Replacing residues in a minibinder for the ribonuclease P protein component

The target is the ribonuclease P protein component from Candidatus Saccharibacteria.

Target sequence: MITRAHRFHGHGSLNYVYRHGRTVRGPLMSLRYCPNTRRETYRMAVVVSKKVNKSAVVRNRIRRRVFEAARLLEDSIQAPHDLVFTVFTETVADLPSADITRAVRAQLQQAGVVPSVRQS
Starting minibinder sequence: QSFDSDAIVEEAYEFASKYLKSGIILVIWNDTPDEDVYYLTLLRYDDDNEEITDELAELDFKATDSEDDIVSRFKERVKELQ

Structure prediction before any mutation:
């Protein structure tokens, strides 16, 4: 459950992360990220296209599963960042949660958002 | 870059907002800073829940592409969304 404190409020903040951020690509999803030192904590969005799955129920399930994976890692996010995950495949709807968390962790580590040397 | 991002987004947004319902965002970004490939991405934004709920369209373009051609290609992509 992502609280409103961790959601993008309004359109301007989304434009900023897309214009100025960087991208980490992975097999299940990409991560667009940007440090945001003007905030006290991270913000996150999860984007799932209708091309991935036509069912809004399935897309919402995918979003919730990626949100939960990132929430489980939030204590490792030591500095505020803006994060946008874009999911490429409907298989995220049914993958074991550990596989989703592993993918999210790897991308956050590559982006420098969470420590690379830390064991979870 | 040799294109005006704000001009492209403004014209593309005017078209997309007339053709689609409200709750859209347009962004231009590039994936790799060392490459000249950019993306114009159309997103669905749910104001009530403050969430991106869909990626409706995306096209790639080069920094040297004509702004008019970029916007024209985008308009065709939006028409295909039906």
């Amino acid at each position: 459950m992502i609280t409103r404190a961790h959601r993008f409020h309004g359109h301007g903040s989304l434009n900023y992360v897309y214009r100025h951020g960087r991208t980490v690509r992975g097999p299940l999803m990409s991560l667009r990220y940007c440090p945001n030192t003007r905030r006290e904590t991270y913000r996150m969005a999860v984007v799932v296209s209708k091309k991935v799955n036509k069912s809004a129920v399935v897309r919402n399930r995918i979003r919730r599963r990626v949100f939960e994976a990132a929430r489980l890692l939030e204590d490792s996010i030591q500095a505020p960042h803006d994060l946008v995950f874009t999911v490429f495949t409907e298989t995220v709807a049914d993958l074991p949660s550990a596989d989703i968390t592993r993918a999210v962790r790897a991308q956050l580590q590559q982006a420098g958002v969470v420590p690379s040397v830390r064991q979870s | 870059q040799s294109f005006d991002s704000d001009a492209i987004v403004e014209e593309a947004y005017e078209f997309a907002s007339k053709y689609l319902k409200s709750g859209i965002i347009l962004v231009i970004w590039n994936d790799t800073p060392d490459e000249d490939v950019y993306y114009l991405t159309l997103l669905r934004y749910d104001d009530d829940n403050e969430e991106i709920t869909d990626e409706l369209a995306e096209l790639d373009f080069k920094a040297t592409d004509s702004e008019d051609d970029i916007v024209s290609r985008f308009k065709e992509r939006v028409k295909e969304l039906q």

Every structure and every gain, loss or lack of change described here is a computed estimate, not a laboratory measurement.

1. What happens when D6Q, W29I, D31F and T53Y are made together in the starting design, the first baseline? D6, on the binder's helix 1, forms a salt bridge with the target's R19. W29, on strand 1, packs against the target's Y18 and R32. D31, in the loop after that strand, hydrogen-bonds to and packs on T23 and pairs with R25. T53, on strand 3, uses its backbone to hydrogen-bond R63. Prediction: the mutant is predicted to bind more weakly, so the baseline stays. Its modelled complex is too uncertain to show new contacts. A likely reason is that two acids facing arginines become uncharged, though the four replacements cannot be told apart.

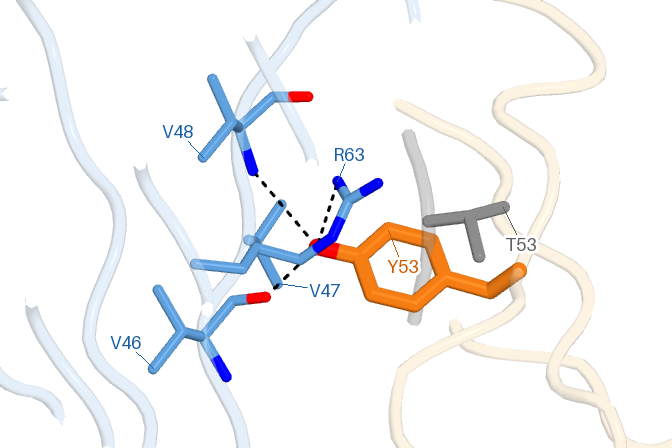
Close-up of T53Y, with the old side chain in gray, the new one in orange and the target's V46, V47, V48 and R63 in blue. The close-ups each come from a single predicted structure, whose polar contacts are dashed; the text counts only contacts that most of the models share.

2. Can a smaller aromatic ring stand in for the tryptophan? This mutant combines D6Q with W29F. In the baseline, D6 on helix 1 makes its salt bridge with the target's R19, and W29 on strand 1 covers the target's Y18 and R32. Prediction: binding is reduced, and neither replacement is kept. The model gives no trustworthy placement from which to read contacts for Q6 or F29. Glutamine carries no charge to offer R19, and phenylalanine has less surface than tryptophan; either loss, or both, may contribute.

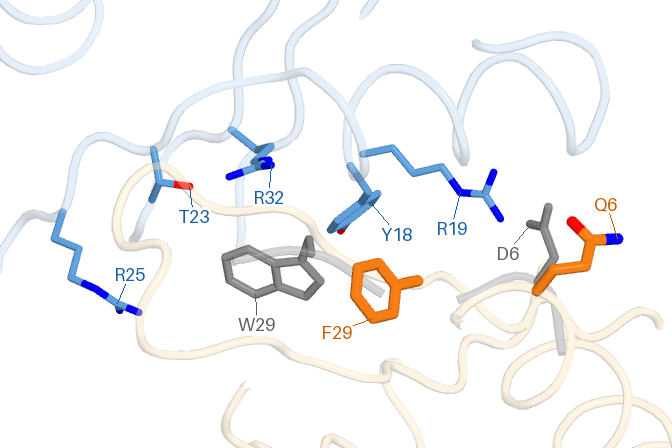
Close-up of D6Q and W29F, laid onto the earlier design's pose, with the target's Y18, R19, T23, R25 and R32.

3. Is there room for a large ring at position 26, and does position 54 need its charge? The replacements are L26W and D54T. L26, on strand 1, makes only slight contact with the target's N15. D54, on strand 3, is busier: it packs on K50, forms a salt bridge with it and hydrogen-bonds to its backbone. Prediction: the pair is predicted to impair binding, and the baseline is unchanged. No reliable new contacts can be described. Threonine is neutral, so it cannot replace the charge pairing with K50, which may account for part of the loss; the effect of W26 alone remains unknown.

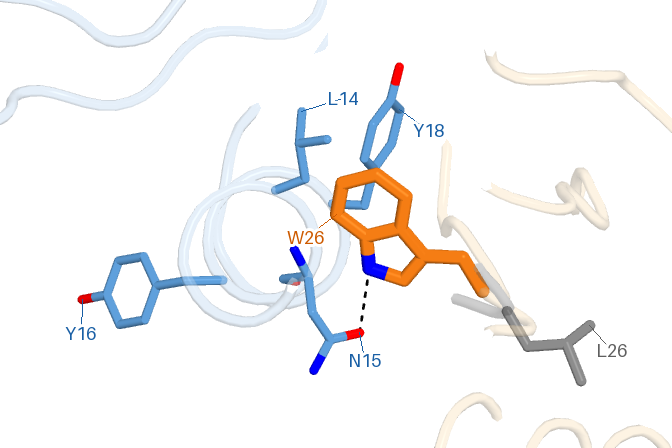
Close-up of L26W, with the target's L14, N15, Y16 and Y18.

4. How much do the small hydrophobic residues of strand 1 matter? I25L and V27A test two of them at once. I25 packs on the target's H11, while V27 packs on the target's N15 and Y18. Prediction: the mutant is predicted to be deleterious, and both original residues stay. The modelled interface is not certain enough to say what L25 and A27 touch. Leucine is about as large and as greasy as isoleucine, but alanine is smaller than valine, so lost hydrophobic surface at position 27 is a plausible, untested explanation.

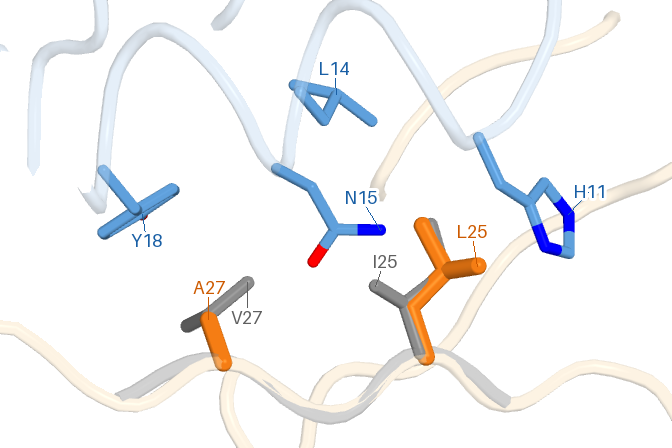
Close-up of I25L and V27A, laid onto the earlier design's pose, with the target's H11, L14, N15 and Y18.

5. What if a polar ring replaces I25 while the ring at position 45 disappears? The mutant carries I25H and Y45V. I25, on strand 1, packs on the target's H11. Y45, on strand 2, hydrogen-bonds to the target's backbone at F8 and G10 and packs on H11 and L14. Prediction: predicted binding is reduced, and the starting design remains the baseline. The new side chains have no dependable modelled positions. Valine has neither an aromatic ring nor a hydroxyl, so it cannot replace what Y45 supplies, although H25 could also be at fault.

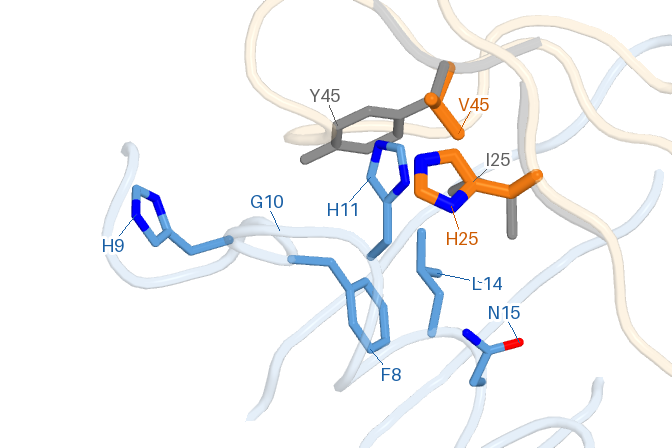
Close-up of I25H and Y45V, laid onto the earlier design's pose, with the target's F8, H9, G10, H11, L14 and N15.

6. Does strand 3 need an acid at position 55? Here E55L is paired with I24F. I24, on strand 1, has only a slight contact with the target's H11. E55 packs on the target's S49 and hydrogen-bonds to it through its backbone. Prediction: the mutant is predicted to bind much more tightly, and both replacements enter the new baseline. L55 still packs on S49 and now shares backbone-to-backbone hydrogen bonds with V48 and K50. Nearby, T53 gains a similar bond with V48 and packs on R63, and L56 packs on K50. Some contacts go: D6 loses R19, Y45 its bond to the F8 backbone, and D54 its bond to the K50 backbone. An uncharged, hydrophobic side chain may simply suit position 55 better, but F24 came with it and could share the credit.

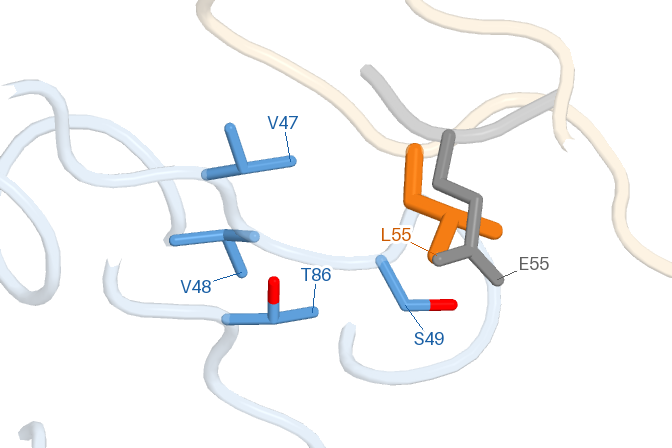
Close-up of E55L, with the target's V47, V48, S49 and T86.

7. Would a residue that is both aromatic and polar do more at position 52? I52Y is made together with L43V. I52, on strand 3, packs on the target's L14, A45 and V47; L43, on strand 2, packs on the target's Y18. Prediction: binding is predicted to improve, and V43 and Y52 join the baseline. Y52 packs on F8 and L14, hydrogen-bonds to the S13 side chain and reaches the target's backbone at G10, G12, S13 and L14. V43 moves its contact to V47. Elsewhere, D31 adds a salt bridge with R32, while I25 no longer packs on H11. Tyrosine's hydroxyl allows hydrogen bonds that isoleucine cannot make, a likely source of the gain, though the pair was not separated.

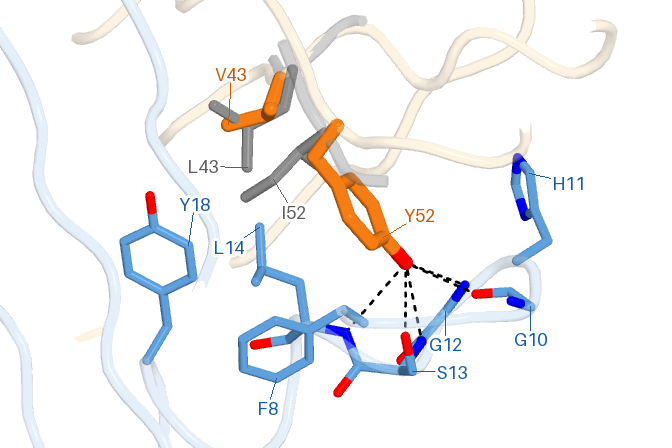
Close-up of I52Y and L43V, with the target's F8, G10, H11, G12, S13, L14 and Y18.

8. Can greasy side chains take over from polar ones at two busy positions? The replacements are D31L and Y52M. D31 now hydrogen-bonds to and packs on the target's T23 and forms salt bridges with R25 and R32. Y52 has its hydrogen bonds to the G10–L14 stretch of the target and its packing on F8 and L14. Prediction: the mutant is predicted to bind far more weakly, so D31 and Y52 stay. L31 still packs on T23 and makes a backbone hydrogen bond to R32, and M52 packs on L14, Y18, V47 and V84. Those hydrophobic contacts probably do not repay the lost charge pairs and tyrosine hydrogen bonds, but the two losses are tangled together.

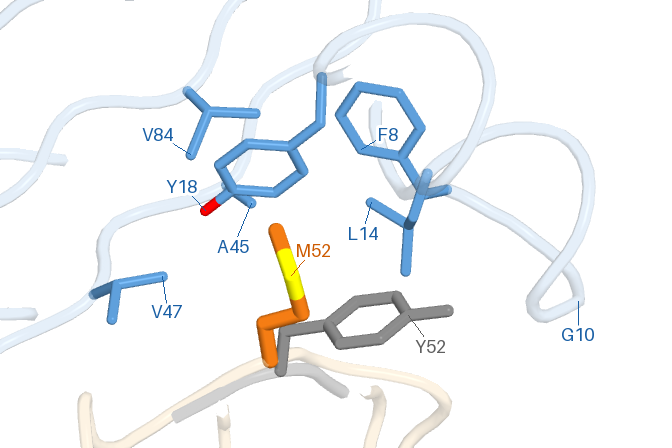
Close-up of Y52M, with the target's F8, G10, L14, Y18, A45, V47 and V84.

9. What does moving a hydroxyl group around do? Y13F removes one from helix 1, and L26Y adds one to strand 1. Y13 has a slight contact with the target's H11, and L26 has no steady contact in this baseline. Prediction: predicted binding is greatly reduced, and the baseline holds. Y26 does gain contacts, packing on H11, G12 and N15 and hydrogen-bonding to N15, while F13 touches nothing steadily. Meanwhile I25 loses L14, and V27 loses Y18 and R19. The larger ring may disturb its strand 1 neighbours, but the contacts alone do not explain so large a drop.

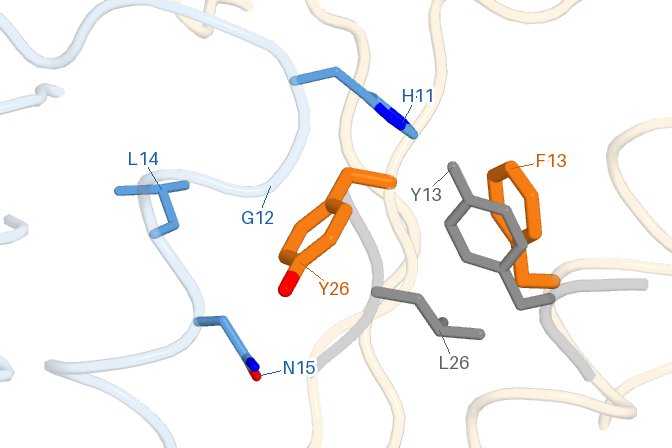
Close-up of L26Y and Y13F, with the old binder laid onto the new pose and the target's H11, G12, L14 and N15.

10. How do conservative changes add up? This mutant combines I25V, W29L, E50D and L81M. On strand 1, I25 packs on the target's L14 and Y18, and W29 on Y18 and R32. E50, on strand 3, forms a salt bridge with R4, and L81, on helix 2, lightly meets K50. Prediction: the set is predicted to be strongly deleterious, and none of it is carried forward. D50 keeps the R4 pairing and adds packing on H9 and hydrogen bonds to H9 and the G10 backbone; M81 packs on K51. V25, however, has only a slight contact with H11, and L29 has none that is steady. Lost hydrophobic and aromatic surface on strand 1 probably outweighs the new contacts at position 50.

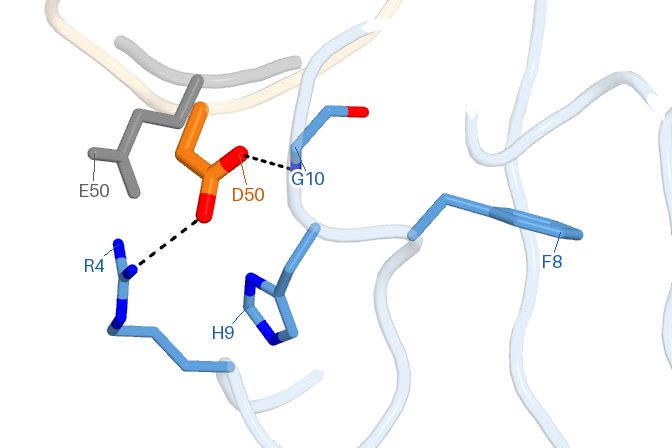
Close-up of E50D, with the target's R4, F8, H9 and G10.

11. Can residues at the margin of the interface matter? E35D, V43L, D47Q and R77Q are made together. E35 sits in a loop without steady target contact. V43, on strand 2, packs on the target's V47. D47, in another loop, lightly meets H11, and R77, on helix 2, lies near K51, which has the same positive charge. Prediction: binding is predicted to improve, and all four replacements enter the baseline. L43 packs on Y18 again, as in the starting design, while D35, Q47 and Q77 have no steady target contact. I25 regains H11, and D31 trades its side-chain bond to T23 for a backbone one and loses R32 as a salt-bridge partner. Removing the like charge near K51 may help, but the gain cannot be assigned to any one change.

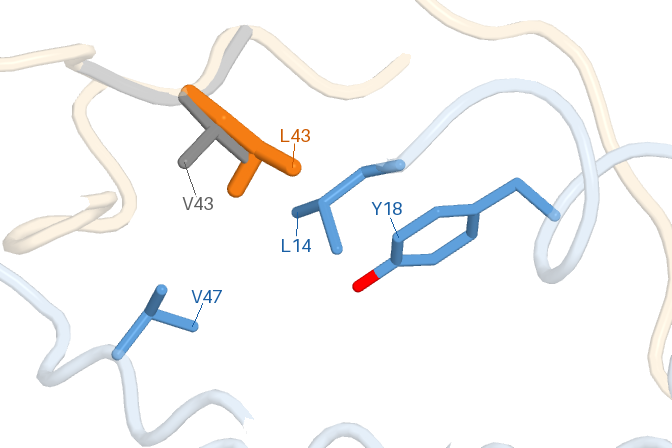
Close-up of V43L, with the target's L14, Y18 and V47.

12. What follows from F24W, L26A, P33G and L81M in one mutant? F24, on strand 1, makes a backbone hydrogen bond to the target's H11, and L26 lightly meets N15. P33, in the loop, packs on R22, and L81, on helix 2, has a slight contact with K50. Prediction: the mutant is predicted to bind far more weakly, and the baseline stays put. W24 keeps the backbone bond and A26 its slight contact, while M81 now packs on K50. G33 touches nothing steadily, and D31 loses its packing and backbone bond to T23. Glycine has no side chain to cover R22 and makes a loop more flexible, one possible reason among four entangled changes.

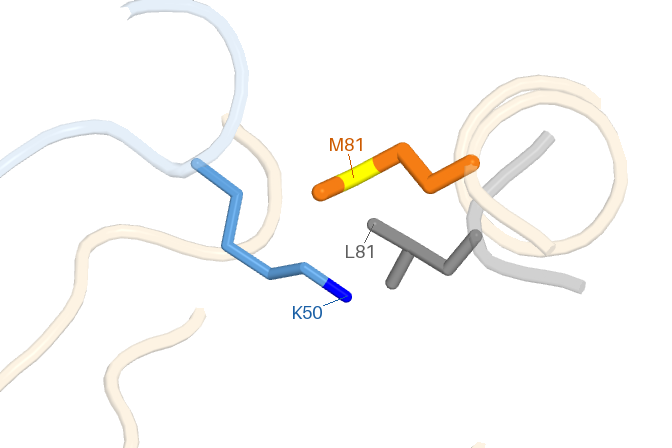
Close-up of L81M, with the target's K50.

13. Does extra polarity or positive charge suit the edges? The replacements are V27S, P33R, L55Y and L81K. V27 packs on the target's Y18 and P33 on R22. L55 packs on S49 and bonds backbone to backbone with V48 and K50, while L81 lightly meets K50. Prediction: predicted binding is much reduced, and all four original residues are retained. The modelled complex is too unsure to reveal what replaces their contacts. R33 and K81 would bring positive charge towards R22 and K50, which are also positive, so repulsion is a reasonable suspect; S27 and Y55 cannot be cleared.

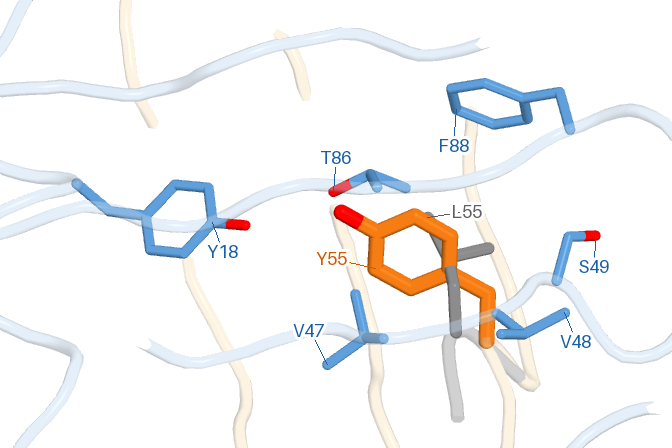
Close-up of L55Y, laid onto the earlier design's pose, with the target's Y18, V47, V48, S49, T86 and F88.

14. What if three aromatic residues and L55 all change? The mutant has W29I, Y39T, Y52G and L55D. W29 packs on the target's Y18, T23 and R32; Y39, on strand 2, hydrogen-bonds to R25; Y52 holds the G10–L14 stretch and packs on F8; L55 lines up with V48, S49 and K50. Prediction: this is predicted to impair binding severely, and the baseline does not move. The binder shifts on the target. I29 keeps only Y18, T39 and G52 have no steady contact, and D55 packs on S49 and K50 and hydrogen-bonds to K50. Glycine has no side chain with which to replace Y52's contacts, probably one of several costs here.

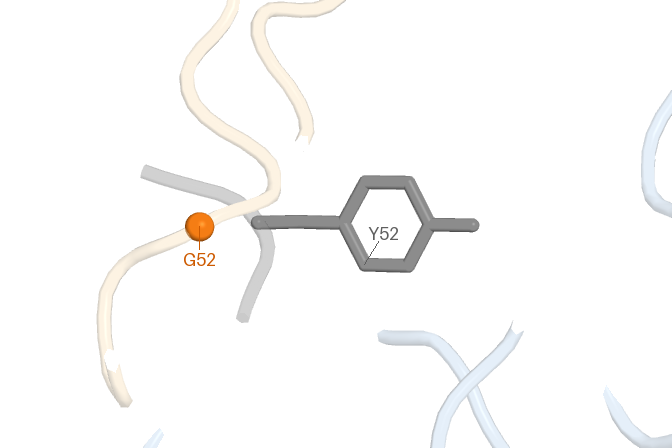
Close-up of Y52G, with the old binder laid onto the new pose and no target residue close enough to be drawn.

15. Is isoleucine at position 29 tolerated alongside an acid on strand 3? W29I is combined with T53D. W29 packs on the target's Y18, T23 and R32. T53 bonds backbone to backbone with V48 and packs on R63. Prediction: the mutant is predicted to bind far more weakly, and W29 and T53 remain. New contacts cannot be read with any confidence. Isoleucine is smaller than tryptophan and has no aromatic ring, which may weaken the cover over Y18. An acid near R63 might have been expected to help, so charge alone does not explain the result.

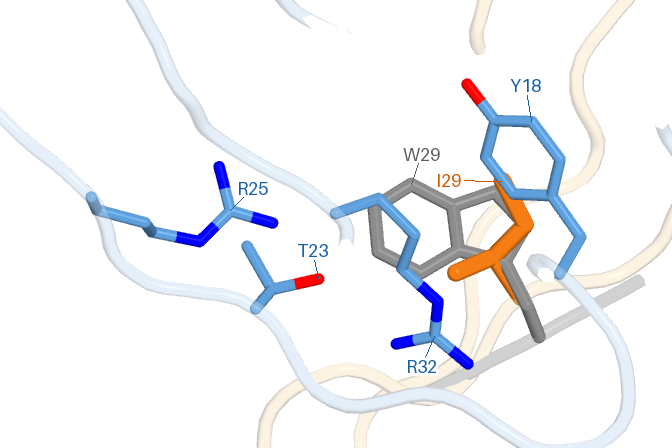
Close-up of W29I, laid onto the earlier design's pose, with the target's Y18, T23, R25 and R32.

16. What do L26V, L43Y, Y52G and T53D do together? L26 lightly meets the target's N15, and L43 packs on Y18. Y52 hydrogen-bonds along G10, G12, S13 and L14 and packs on F8 and L14, while T53 pairs with V48 through its backbone and packs on R63. Prediction: the combination is predicted to be highly deleterious, and the baseline is kept. The model does not settle on an interface worth describing. Removing the whole Y52 side chain is the most obvious chemical loss, but the other three replacements prevent a firm assignment.

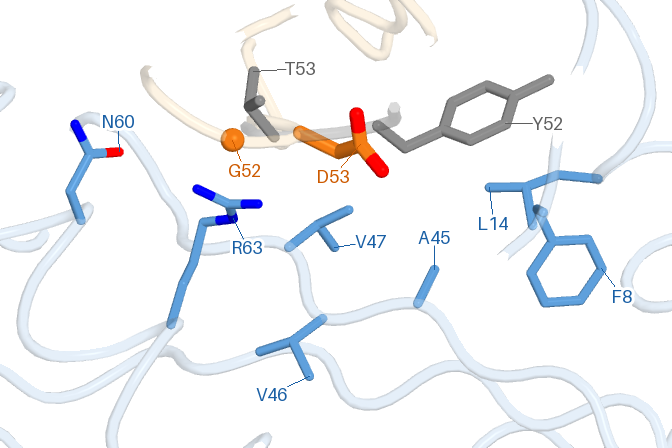
Close-up of Y52G and T53D, laid onto the earlier design's pose, with the target's F8, L14, A45, V46, V47, N60 and R63.

17. Can hydrophobic residues replace a loop asparagine and a strand 3 acid? The mutant carries N30L and E50V. N30 uses its backbone to hydrogen-bond the target's R32, and E50 forms a salt bridge with R4. Prediction: predicted binding falls sharply, so neither replacement is retained. L30 keeps the backbone bond to R32, and V50 packs on F8 and L14. Away from these sites, F24 loses its backbone bond to H11, and D31 loses its packing and backbone bond to T23. Valine has no charge with which to pair R4, a likely cost that its new packing does not seem to repay.

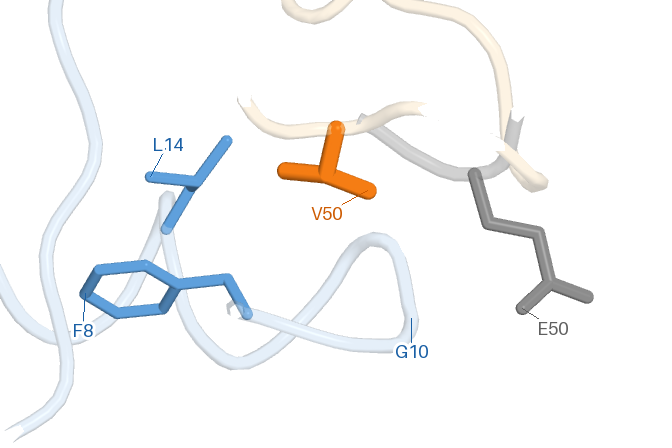
Close-up of E50V, with the old binder laid onto the new pose and the target's F8, G10 and L14.

18. Could a flexible, nonaromatic side chain serve at position 29? W29M is made with L26Q. L26 has its slight contact with the target's N15, and W29 packs on Y18, T23 and R32. Prediction: the mutant is predicted to bind more weakly, and the baseline stands. Q26 packs on H11 and hydrogen-bonds to N15, but M29 makes only slight contact with R19. The binder shifts, and V27 no longer packs on Y18. Methionine is hydrophobic but lacks tryptophan's broad aromatic surface, which may explain why the gains at position 26 are not enough.

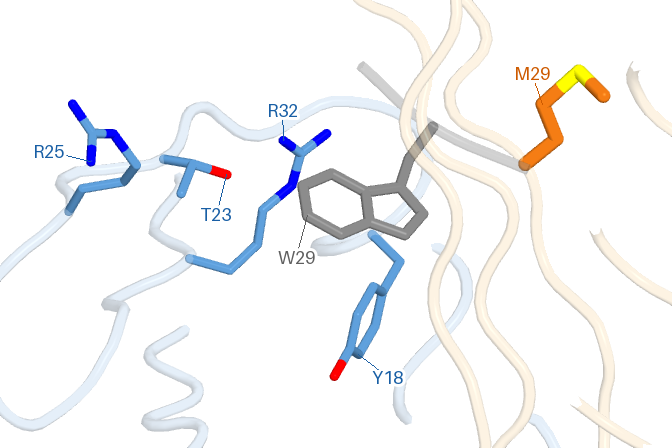
Close-up of W29M, with the target's Y18, T23, R25 and R32.

19. How precisely must the acids be matched? D31N removes a charge, and E51D shortens a side chain. D31 packs on the target's T23, makes backbone hydrogen bonds with T23 and R32, and forms a salt bridge with R25. E51, on strand 3, forms salt bridges with R7 and R63. Prediction: binding is reduced, and both original acids stay. N31 keeps the T23 and R32 contacts but has a hydrogen bond to R25 in place of the salt bridge. D51 packs on F8 and L14 and hydrogen-bonds to the G10 backbone, while Y45 loses its contacts with G10. The missing salt bridges at both positions probably matter, in shares that remain unknown.

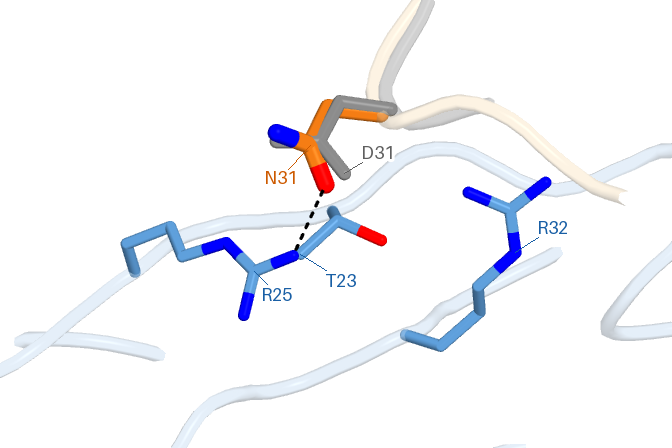
Close-up of D31N, with the target's T23, R25 and R32.

The best design overall is the mutant from paragraph 11. It differs from the starting design by I24F, E35D, D47Q, I52Y, E55L and R77Q, has the original L43, and is predicted to bind far more tightly than the start.

Final minibinder sequence: QSFDSDAIVEEAYEFASKYLKSGFILVIWNDTPDDDVYYLTLLRYDQDNEEYTDLLAELDFKATDSEDDIVSRFKEQVKELQ

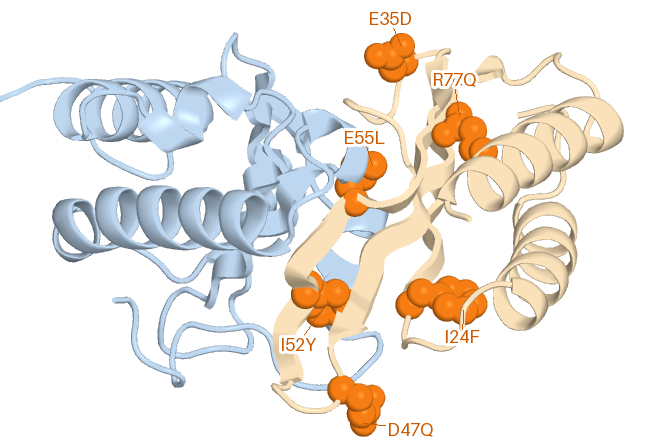
The whole final complex, with the target in pale blue, the binder in pale orange and the side chains that differ from the start as orange spheres.

What this target wants from a binder

The predictions favor a binder that offers acids to the target's arginines and a mixed aromatic and hydrophobic face to the region around F8–Y18. D31, E50 and E51 supply the charge, facing R25, R4, and R7 with R63. Mutants that neutralize D31 or E50, or shorten E51, are all predicted to be weaker. E50D keeps its salt bridge, so the loss in that mutant may lie elsewhere.

On strand 1, position 29 favors tryptophan: mutants with phenylalanine, isoleucine, leucine or methionine there all do worse, though always with other changes present. I25 and V27 seem best left as medium-sized hydrophobic residues. At position 52, tyrosine is favored over isoleucine, methionine and glycine, consistent with a need for both a ring and a hydrogen-bonding group. Position 55 favors leucine over glutamate, aspartate and tyrosine, while its neighbour T53 is best kept. Position 43 is more forgiving, since both leucine and valine appear in improved mutants.

The predictions advise against removing the side chain at position 52, adding positive charge near R22 or K50, and trading the acids for greasy residues. They also warn against judging a replacement by its own new contacts: Y26, Q26 and V50 all gain some, yet their mutants are predicted to bind more weakly. Because replacements were always made in groups, these are preferences to test one at a time, not settled rules.